Antibody replacements against the oxoglutarate dehydrogenase inhibitor

The target is the oxoglutarate dehydrogenase inhibitor of Tetrasphaera australiensis: MAPADRPWLEIDGDRYPLIGPTTVLGRDTGASIILDDANISRRHCEIRVTADGPHLVARIKDLGSTNGTWVNGGRADSLLLKTGDRITIGQTALIFHAGRR

The starting antibody Fv, with heavy (H:) and light (L:) chains each numbered sequentially, is: VH: DVQLQESGPSLVKPSQTLSLTCSVTGDSITSGRLSWIRKFPGNRLEYMGYVLKSGVLMYNPSLKSRISITRDTSKNQYYLDLNSVTTEDTATYYCANRKDAYWGQGTLVTVSA VL: DIVLTQSPATLSVTPGNSVSLSCRASQSVLKYLHWYQQKSHESPRLLIKYASQSISGIPSRFSGSGSGTDFTLSINSVETEDFGMYFCQQSFVFPFTFGGGTKLEIK

Backbone model:
């Protein structure tokens, strides 16, 4: 799958494509997206991208975070993401965009 | 007028930590992306990493275990630490802001025994 | 990592003539391609962002075109102040990468 077709996160107006099958968000330097925010756990949440027929779908899963993973203002343990979903962890907000296909 | 200025040592010994400061005037460091980029002898540019307004950090995988980018908003400064340097880290180091629209003058750092 | 290949490596031009500089990406970067000028002993100067968007304060003789993998920086009626290095940079997939540069020199 070309990077142009994959789901991506909007972070402060910048584009972060979800290239691997799993993207970990957290404060730990081993995370895929590292966040300098004391209110974020070392491994806070992950986004898994899988195929569903001709489409890619993304599921966010909280990894036992202290302060929770929030989607559109609601606490999420595991949730299928849709374009425009606003993800909040700690003080950081991200917007999910589904790819083409 | 936005101005960025790199400061720090011009000579660092192998195995030490390279520490640089970017001082920003005419703009707030909280207004956008803050980057470190270096230019090796021979005109090869390497994007080292950045920090977003939100605090999201992106480090070049080639440097991930050695690089740290931090900020001090009260001083309107941000910093580069590069651990365990070798002579291959000899380069001119630039800081940049506003998605790399404005760059500092650059500071040459030589790593040698 | 996305490789950007710039050609030619060196371009000699008589002032007043027009030139085109090429940047080719190893995979599509859509329009996330930017052009910089760097003269001796100076920092890089952003000329064009997102393939073709102009930058305030940059002379209108500089223009950019392309999308996907093939990009061009055009300089209409080159002036003596234009000599130096030109780099393309992609911001589509991190780590962001730069081309190897084209040296523009006066013939």

Nothing here has been assayed; every structure and every effect on binding is a model's prediction.

Q: In what direction, if any, would H:leucine 52 to alanine move predicted binding?

A: Upward. In CDR-H2, the leucine rests against target Ile11 and Asp12, whereas alanine only grazes target Asp14 and Tyr16. H:Val56 gains contact with that tyrosine, but H:Arg33 loses its salt bridge to target Asp14 and H:Ser54 its hydrogen bonds to target Asp12. Those losses make the gain hard to explain, though a smaller side chain may let the loop settle more comfortably. This candidate becomes the parent sequence, the base for further replacements.

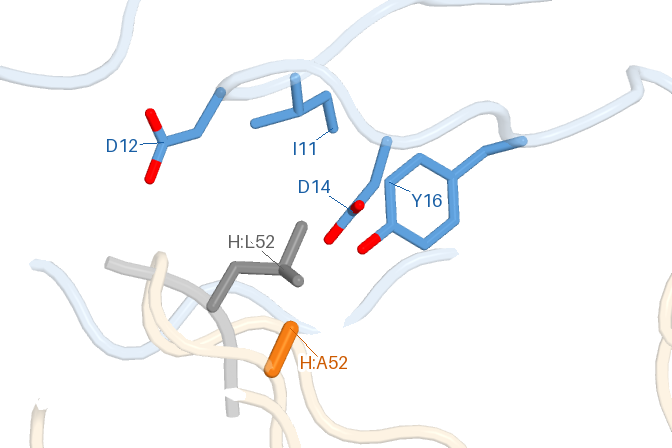
H:leucine 52 to alanine, with the old side chain gray, the new one orange, and target Ile11, Asp12, Asp14 and Tyr16 blue. Each close-up shows one of several predicted models, with close polar atoms joined by dashes; the description keeps to bonds found in a majority of the models.

Q: Briefly, what is the expected effect of L:valine 93 to serine?

A: It is expected to diminish binding. This CDR-L3 valine lies against target Pro3, while serine merely brushes target Ile19. A small polar group is probably a poor partner for the nonpolar proline ring, and new contact between L:Tyr32 and target Arg15 does not compensate. Valine stays.

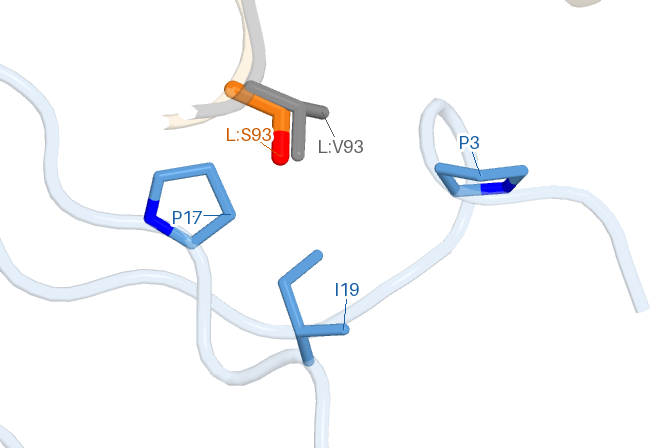
L:valine 93 to serine, beside target Pro3, Pro17 and Ile19.

Q: Is L:serine 91 to arginine predicted to be affinity-enhancing, affinity-reducing or affinity-neutral?

A: Affinity-reducing. The serine, also in CDR-L3, just reaches target Arg15. Arginine finds no lasting partner on the target, although H:Arg33 regains its salt bridge to target Asp14. The contacts give no clear cause, but a long, positive side chain may be awkward so near a target arginine. The candidate is dropped.

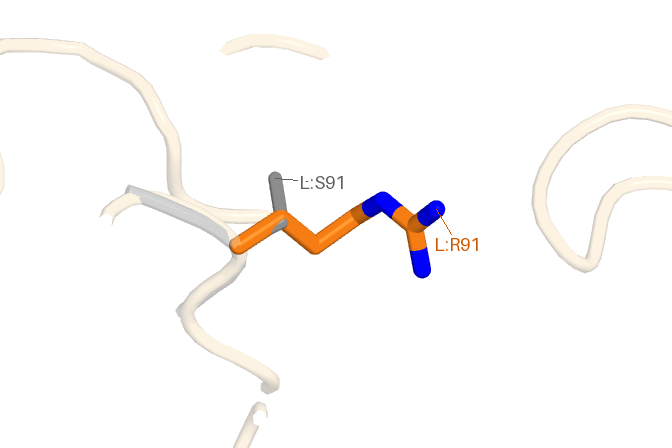
L:serine 91 to arginine, with no target residue close enough to be drawn.

Q: What is the model's verdict on L:tyrosine 32 to phenylalanine?

A: Detrimental. In CDR-L1, phenylalanine sits more fully against target Arg15 than the tyrosine does, so the contacts do not account for the decline. The missing hydroxyl may matter for keeping this edge of the site polar. Tyrosine is retained.

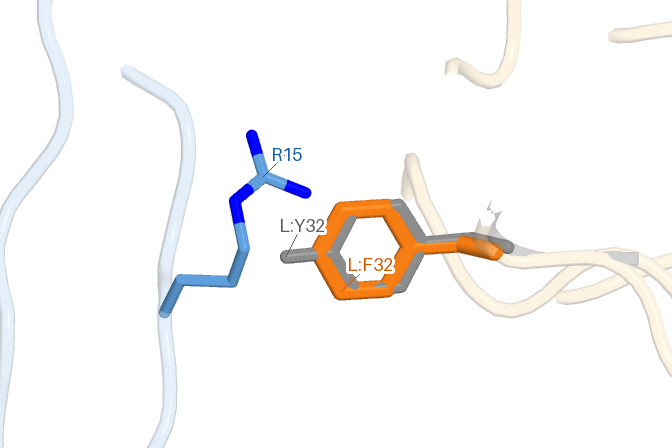
L:tyrosine 32 to phenylalanine, beside target Arg15.

Q: Does L:serine 91 to alanine raise predicted binding?

A: It doesn't; predicted binding is about flat. The faint contact with target Arg15 disappears at little apparent cost. Read alongside the arginine candidate, this suggests that small size matters more here than the hydroxyl. The parent sequence keeps its serine.

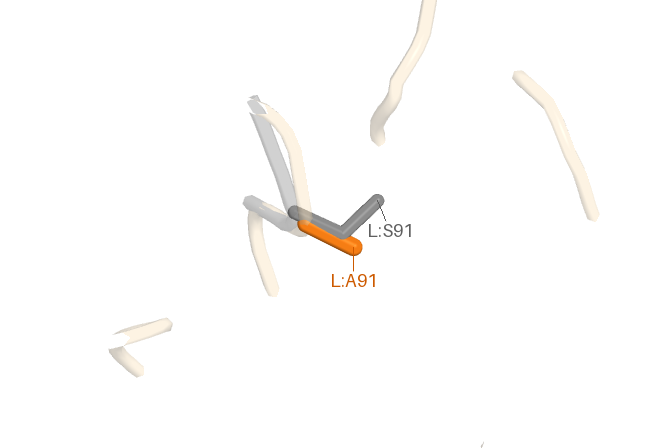
L:serine 91 to alanine, with no target residue within drawing range.

Q: Which way, if either, would H:glycine 55 to leucine together with L:valine 93 to proline move predicted binding?

A: Upward. Glycine only skims target Ile34 and Asp36, while leucine makes a backbone-to-backbone hydrogen bond with Asp36 and leans against it. Proline preserves the nonpolar contact with target Pro3 and may stiffen CDR-L3. Nearby, H:Leu57 reaches target Asp36, and L:Phe92 gains target Pro17 but loses a backbone hydrogen bond to target Arg15. Neither replacement can take sole credit, and both enter the parent sequence.

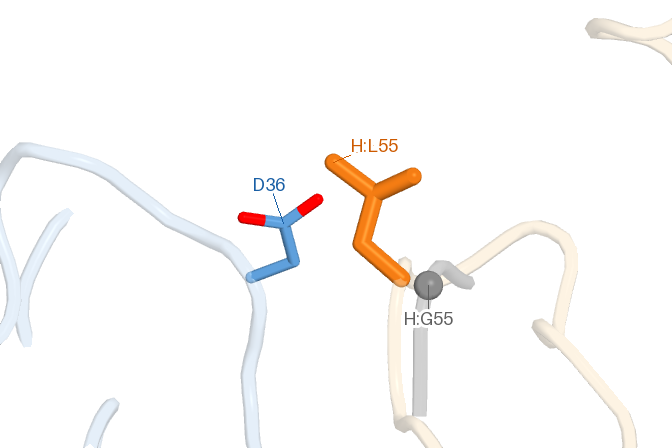
H:glycine 55 to leucine, beside target Asp36.

Q: In short, what should we expect from H:lysine 53 to isoleucine with L:proline 93 to serine?

A: They are expected to diminish binding greatly. In the parent sequence, the lysine lightly contacts target Asp12 and the proline meets target Pro3. The candidate cannot be placed reliably on the target, so its contacts are unknown. Serine has already fared poorly at L:93, and removing a positive charge near an aspartate may add to the harm. Both are discarded.

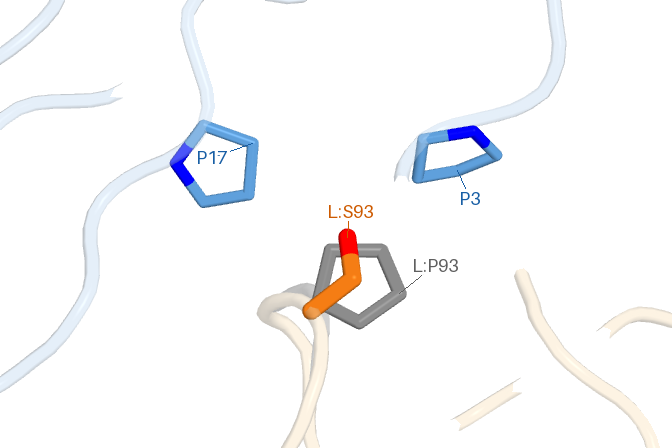
L:proline 93 to serine, beside target Pro3 and Pro17.

Q: How does the model categorise the effect of H:alanine 52 to phenylalanine on affinity?

A: Strongly affinity-reducing. Alanine sits at the fringe of target Asp14 and Tyr16; with phenylalanine, no dependable bound arrangement emerges. Alanine beats leucine, and the aromatic ring does far worse than alanine, which suggests there is little room here. Alanine remains.

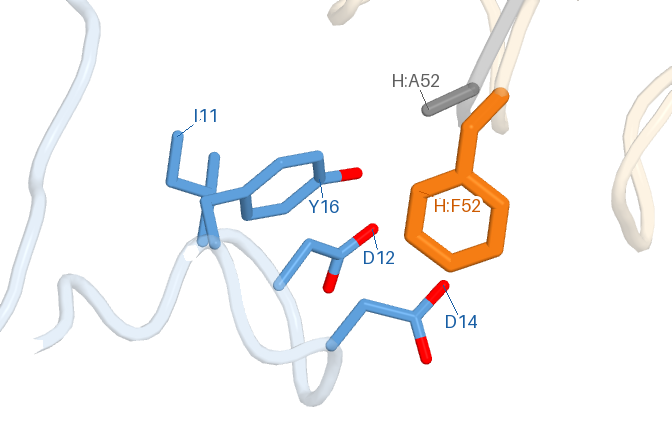
H:alanine 52 to phenylalanine, among target Ile11, Asp12, Asp14 and Tyr16.

Q: What is the predicted verdict on combining H:leucine 34 to isoleucine, H:leucine 55 to glycine, L:tyrosine 32 to phenylalanine and L:phenylalanine 92 to leucine?

A: Detrimental. H:34, in CDR-H1, has no stable target contact in either form. H:Gly55 keeps the backbone hydrogen bond to target Asp36, but both it and H:Leu57 stop nestling against that residue. L:Leu92 holds target Pro3, Ala4 and Pro17 while releasing Arg15, which L:Phe32 now engages. H:Tyr59 gains target Ile34, and L:Pro93 gains target Ile19. The L:32 replacement is unfavorable alone and may contribute, but blame cannot be apportioned. None is carried forward.

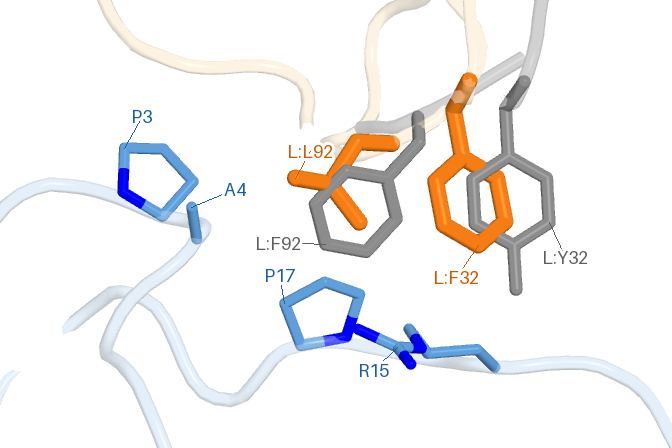
L:phenylalanine 92 to leucine and L:tyrosine 32 to phenylalanine, with target Pro3, Ala4, Arg15 and Pro17.

Q: Would H:serine 54 to phenylalanine raise binding in the model?

A: It wouldn't; it lowers predicted binding sharply. This CDR-H2 serine lies within light reach of target Ile11, Asp12, Leu35 and Thr92. The candidate yields no trustworthy complex, plausibly because a large ring cannot fit among those neighbors. Serine stays.

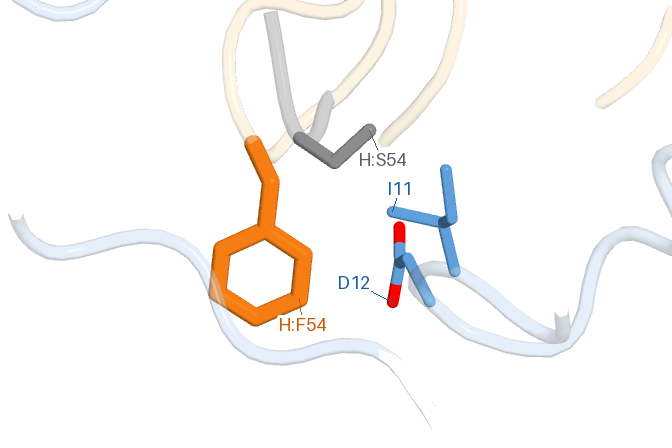
H:serine 54 to phenylalanine, beside target Ile11 and Asp12.

Q: In what direction, if any, does L:phenylalanine 92 to methionine shift computed binding?

A: Upward. The ring spans target Pro3, Ala4, Arg15 and Pro17, while methionine keeps only Pro3 and Ala4. L:Tyr32 takes up contact with target Arg15, and H:Leu57 lets go of target Asp36. The narrower footprint does not explain the gain; perhaps a flexible, nonpolar chain fits more easily than a rigid ring. Methionine joins the parent sequence.

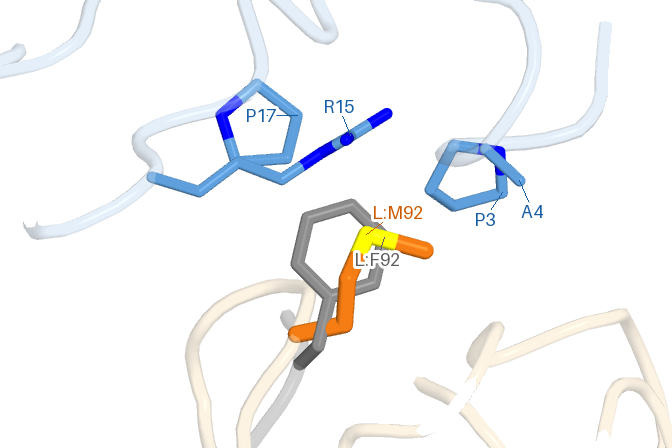
L:phenylalanine 92 to methionine, with target Pro3, Ala4, Arg15 and Pro17.

Q: Put briefly, what is expected of H:leucine 55 to phenylalanine, H:valine 56 to threonine, H:lysine 99 to aspartate and L:leucine 30 to phenylalanine together?

A: They are expected to diminish binding severely, and the model finds no convincing placement. In the parent sequence, H:Leu55 hydrogen-bonds to the target Asp36 backbone, and L:Leu30 contacts target Ala4. H:Val56 sits among target Ile11, Tyr16, Ile33 and Leu35, a hydrophobic patch where a hydroxyl is probably unwelcome. H:Lys99, in CDR-H3, forms a salt bridge with target Asp14, which an aspartate would likely repel. No single cause is isolated, and all are set aside.

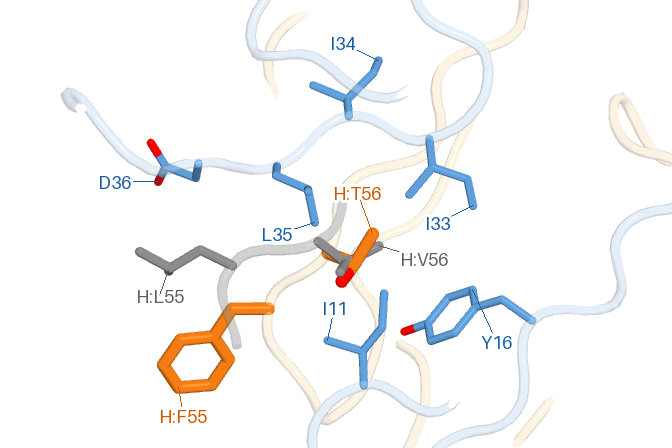
H:valine 56 to threonine and H:leucine 55 to phenylalanine, with target Ile11, Tyr16, Ile33, Ile34, Leu35 and Asp36.

Q: Into which predicted affinity category does H:lysine 53 to histidine with H:methionine 58 to threonine fall?

A: Strongly affinity-reducing. Histidine, like lysine, only brushes target Asp12. Threonine keeps methionine's slight contact with target Tyr16 but not with Ser32. H:Tyr50 gains target Tyr16, and H:Leu55 gains target Asp37. These modest changes do not explain so large a drop, though histidine, being mostly uncharged, may attract the aspartate less. The parent sequence stands.

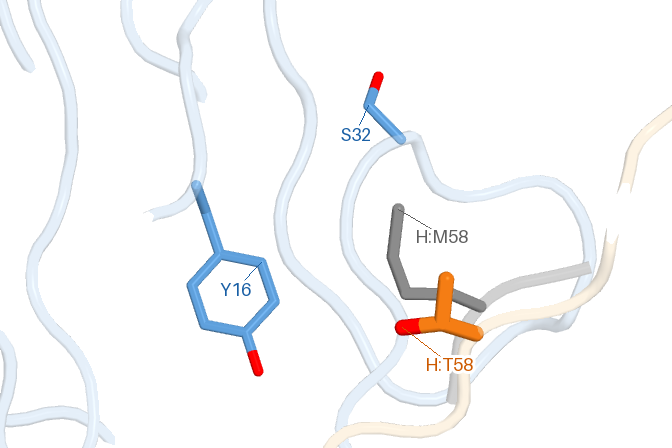
H:methionine 58 to threonine, beside target Tyr16 and Ser32.

Q: What verdict does the prediction give on L:methionine 92 to leucine?

A: Beneficial. Leucine keeps target Pro3 and Ala4 and adds Arg15 and Pro17. Phenylalanine reaches the same residues, so the advantage probably lies in how well a compact, branched chain fits them. Leucine's earlier appearance in an unfavorable combination shows how companions can mask a useful replacement. It is carried forward.

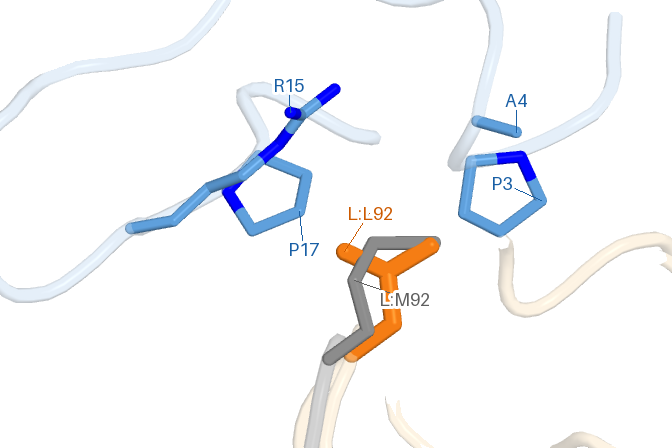
L:methionine 92 to leucine, with target Pro3, Ala4, Arg15 and Pro17.

Q: Is predicted binding raised by combining H:lysine 53 to arginine, H:leucine 57 to valine, H:tyrosine 59 to phenylalanine and H:alanine 101 to isoleucine?

A: It is. Arginine turns a glancing contact with target Asp12 into a salt bridge. Valine preserves both the backbone hydrogen bond and the side-chain contact with target Ile34, and phenylalanine settles against that isoleucine where tyrosine has no steady hold. H:101, in CDR-H3, stays clear of the target. H:Met58 closes on target Tyr16, while L:Ile2 and L:Gln27 lose target Pro3 and Ala2, respectively. Charge pairing and hydrophobic contact are plausible contributors, though neither is tested alone. All four enter the parent sequence.

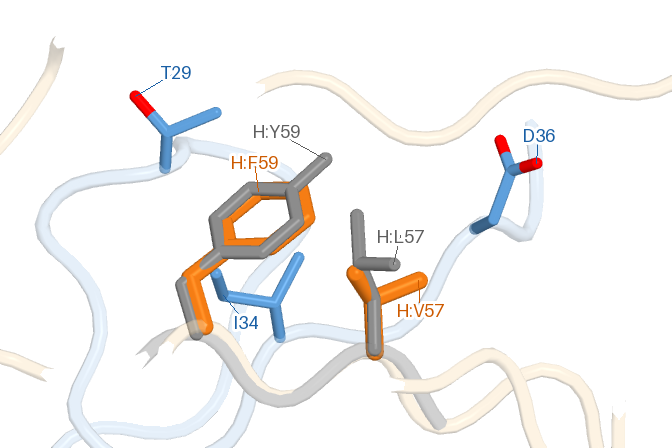
H:leucine 57 to valine and H:tyrosine 59 to phenylalanine, with target Thr29, Ile34 and Asp36.

Q: Where, if anywhere, would H:leucine 55 to valine move predicted binding?

A: Steeply downward. The backbone hydrogen bond to target Asp36 survives, but valine rests against target Leu35 and Thr92 instead, and the antibody shifts on the target. L:Tyr32 gains target Pro3, including a hydrogen bond to its backbone, and Pro17. Meanwhile H:Ser54, H:Val56 and H:Met58 lose target Asp12, Leu35 and Tyr16, respectively. Valine branches right beside the backbone, which may strain a loop position that accommodates glycine and leucine. Leucine stays.

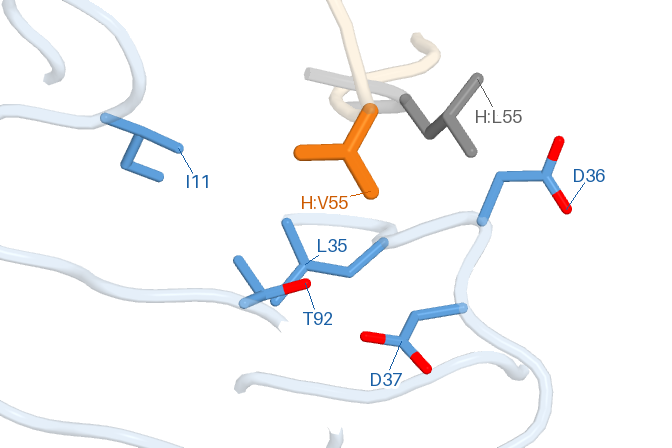
H:leucine 55 to valine, with target Ile11, Leu35, Asp36, Asp37 and Thr92.

The best design carries H:Ala52, H:Arg53, H:Leu55, H:Val57, H:Phe59, H:Ile101, L:Leu92 and L:Pro93, and is predicted to bind far better than the start, with a confidently modelled interface: VH: DVQLQESGPSLVKPSQTLSLTCSVTGDSITSGRLSWIRKFPGNRLEYMGYVARSLVVMFNPSLKSRISITRDTSKNQYYLDLNSVTTEDTATYYCANRKDIYWGQGTLVTVSA VL: DIVLTQSPATLSVTPGNSVSLSCRASQSVLKYLHWYQQKSHESPRLLIKYASQSISGIPSRFSGSGSGTDFTLSINSVETEDFGMYFCQQSLPFPFTFGGGTKLEIK

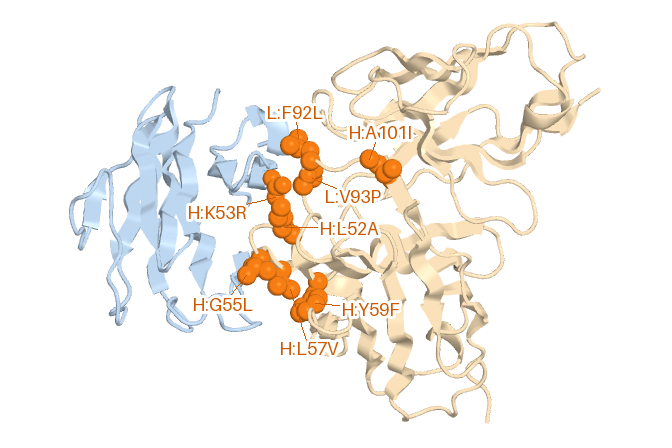
The whole final complex, with the target pale blue, the binder pale orange and side chains that differ from the start as orange spheres.

The predictions favor an interface carried largely by CDR-H2. H:Leu55 and H:Val57 make backbone hydrogen bonds with target Asp36 and Ile34, H:Val56 occupies the hydrophobic patch of target Ile11, Tyr16, Ile33 and Leu35, and H:Met58 and H:Phe59 add nonpolar contact with target Tyr16 and Ile34. Positive side chains, H:Arg53 and H:Lys99, pair with target Asp12 and Asp14, although their individual worth is untested.

On the light chain, the predictions favor nonpolar side chains around target Pro3 and Ala4: leucine over methionine or phenylalanine at L:92, and proline or valine at L:93, with L:Leu30 alongside. Tyrosine is preferred to phenylalanine at L:32, beside target Arg15.

They also favor keeping H:52, H:54 and L:91 small. The choices to avoid are phenylalanine at H:52 or H:54, valine at H:55, arginine at L:91, serine at L:93 and, more tentatively, loss of the positive charges facing the target's aspartates.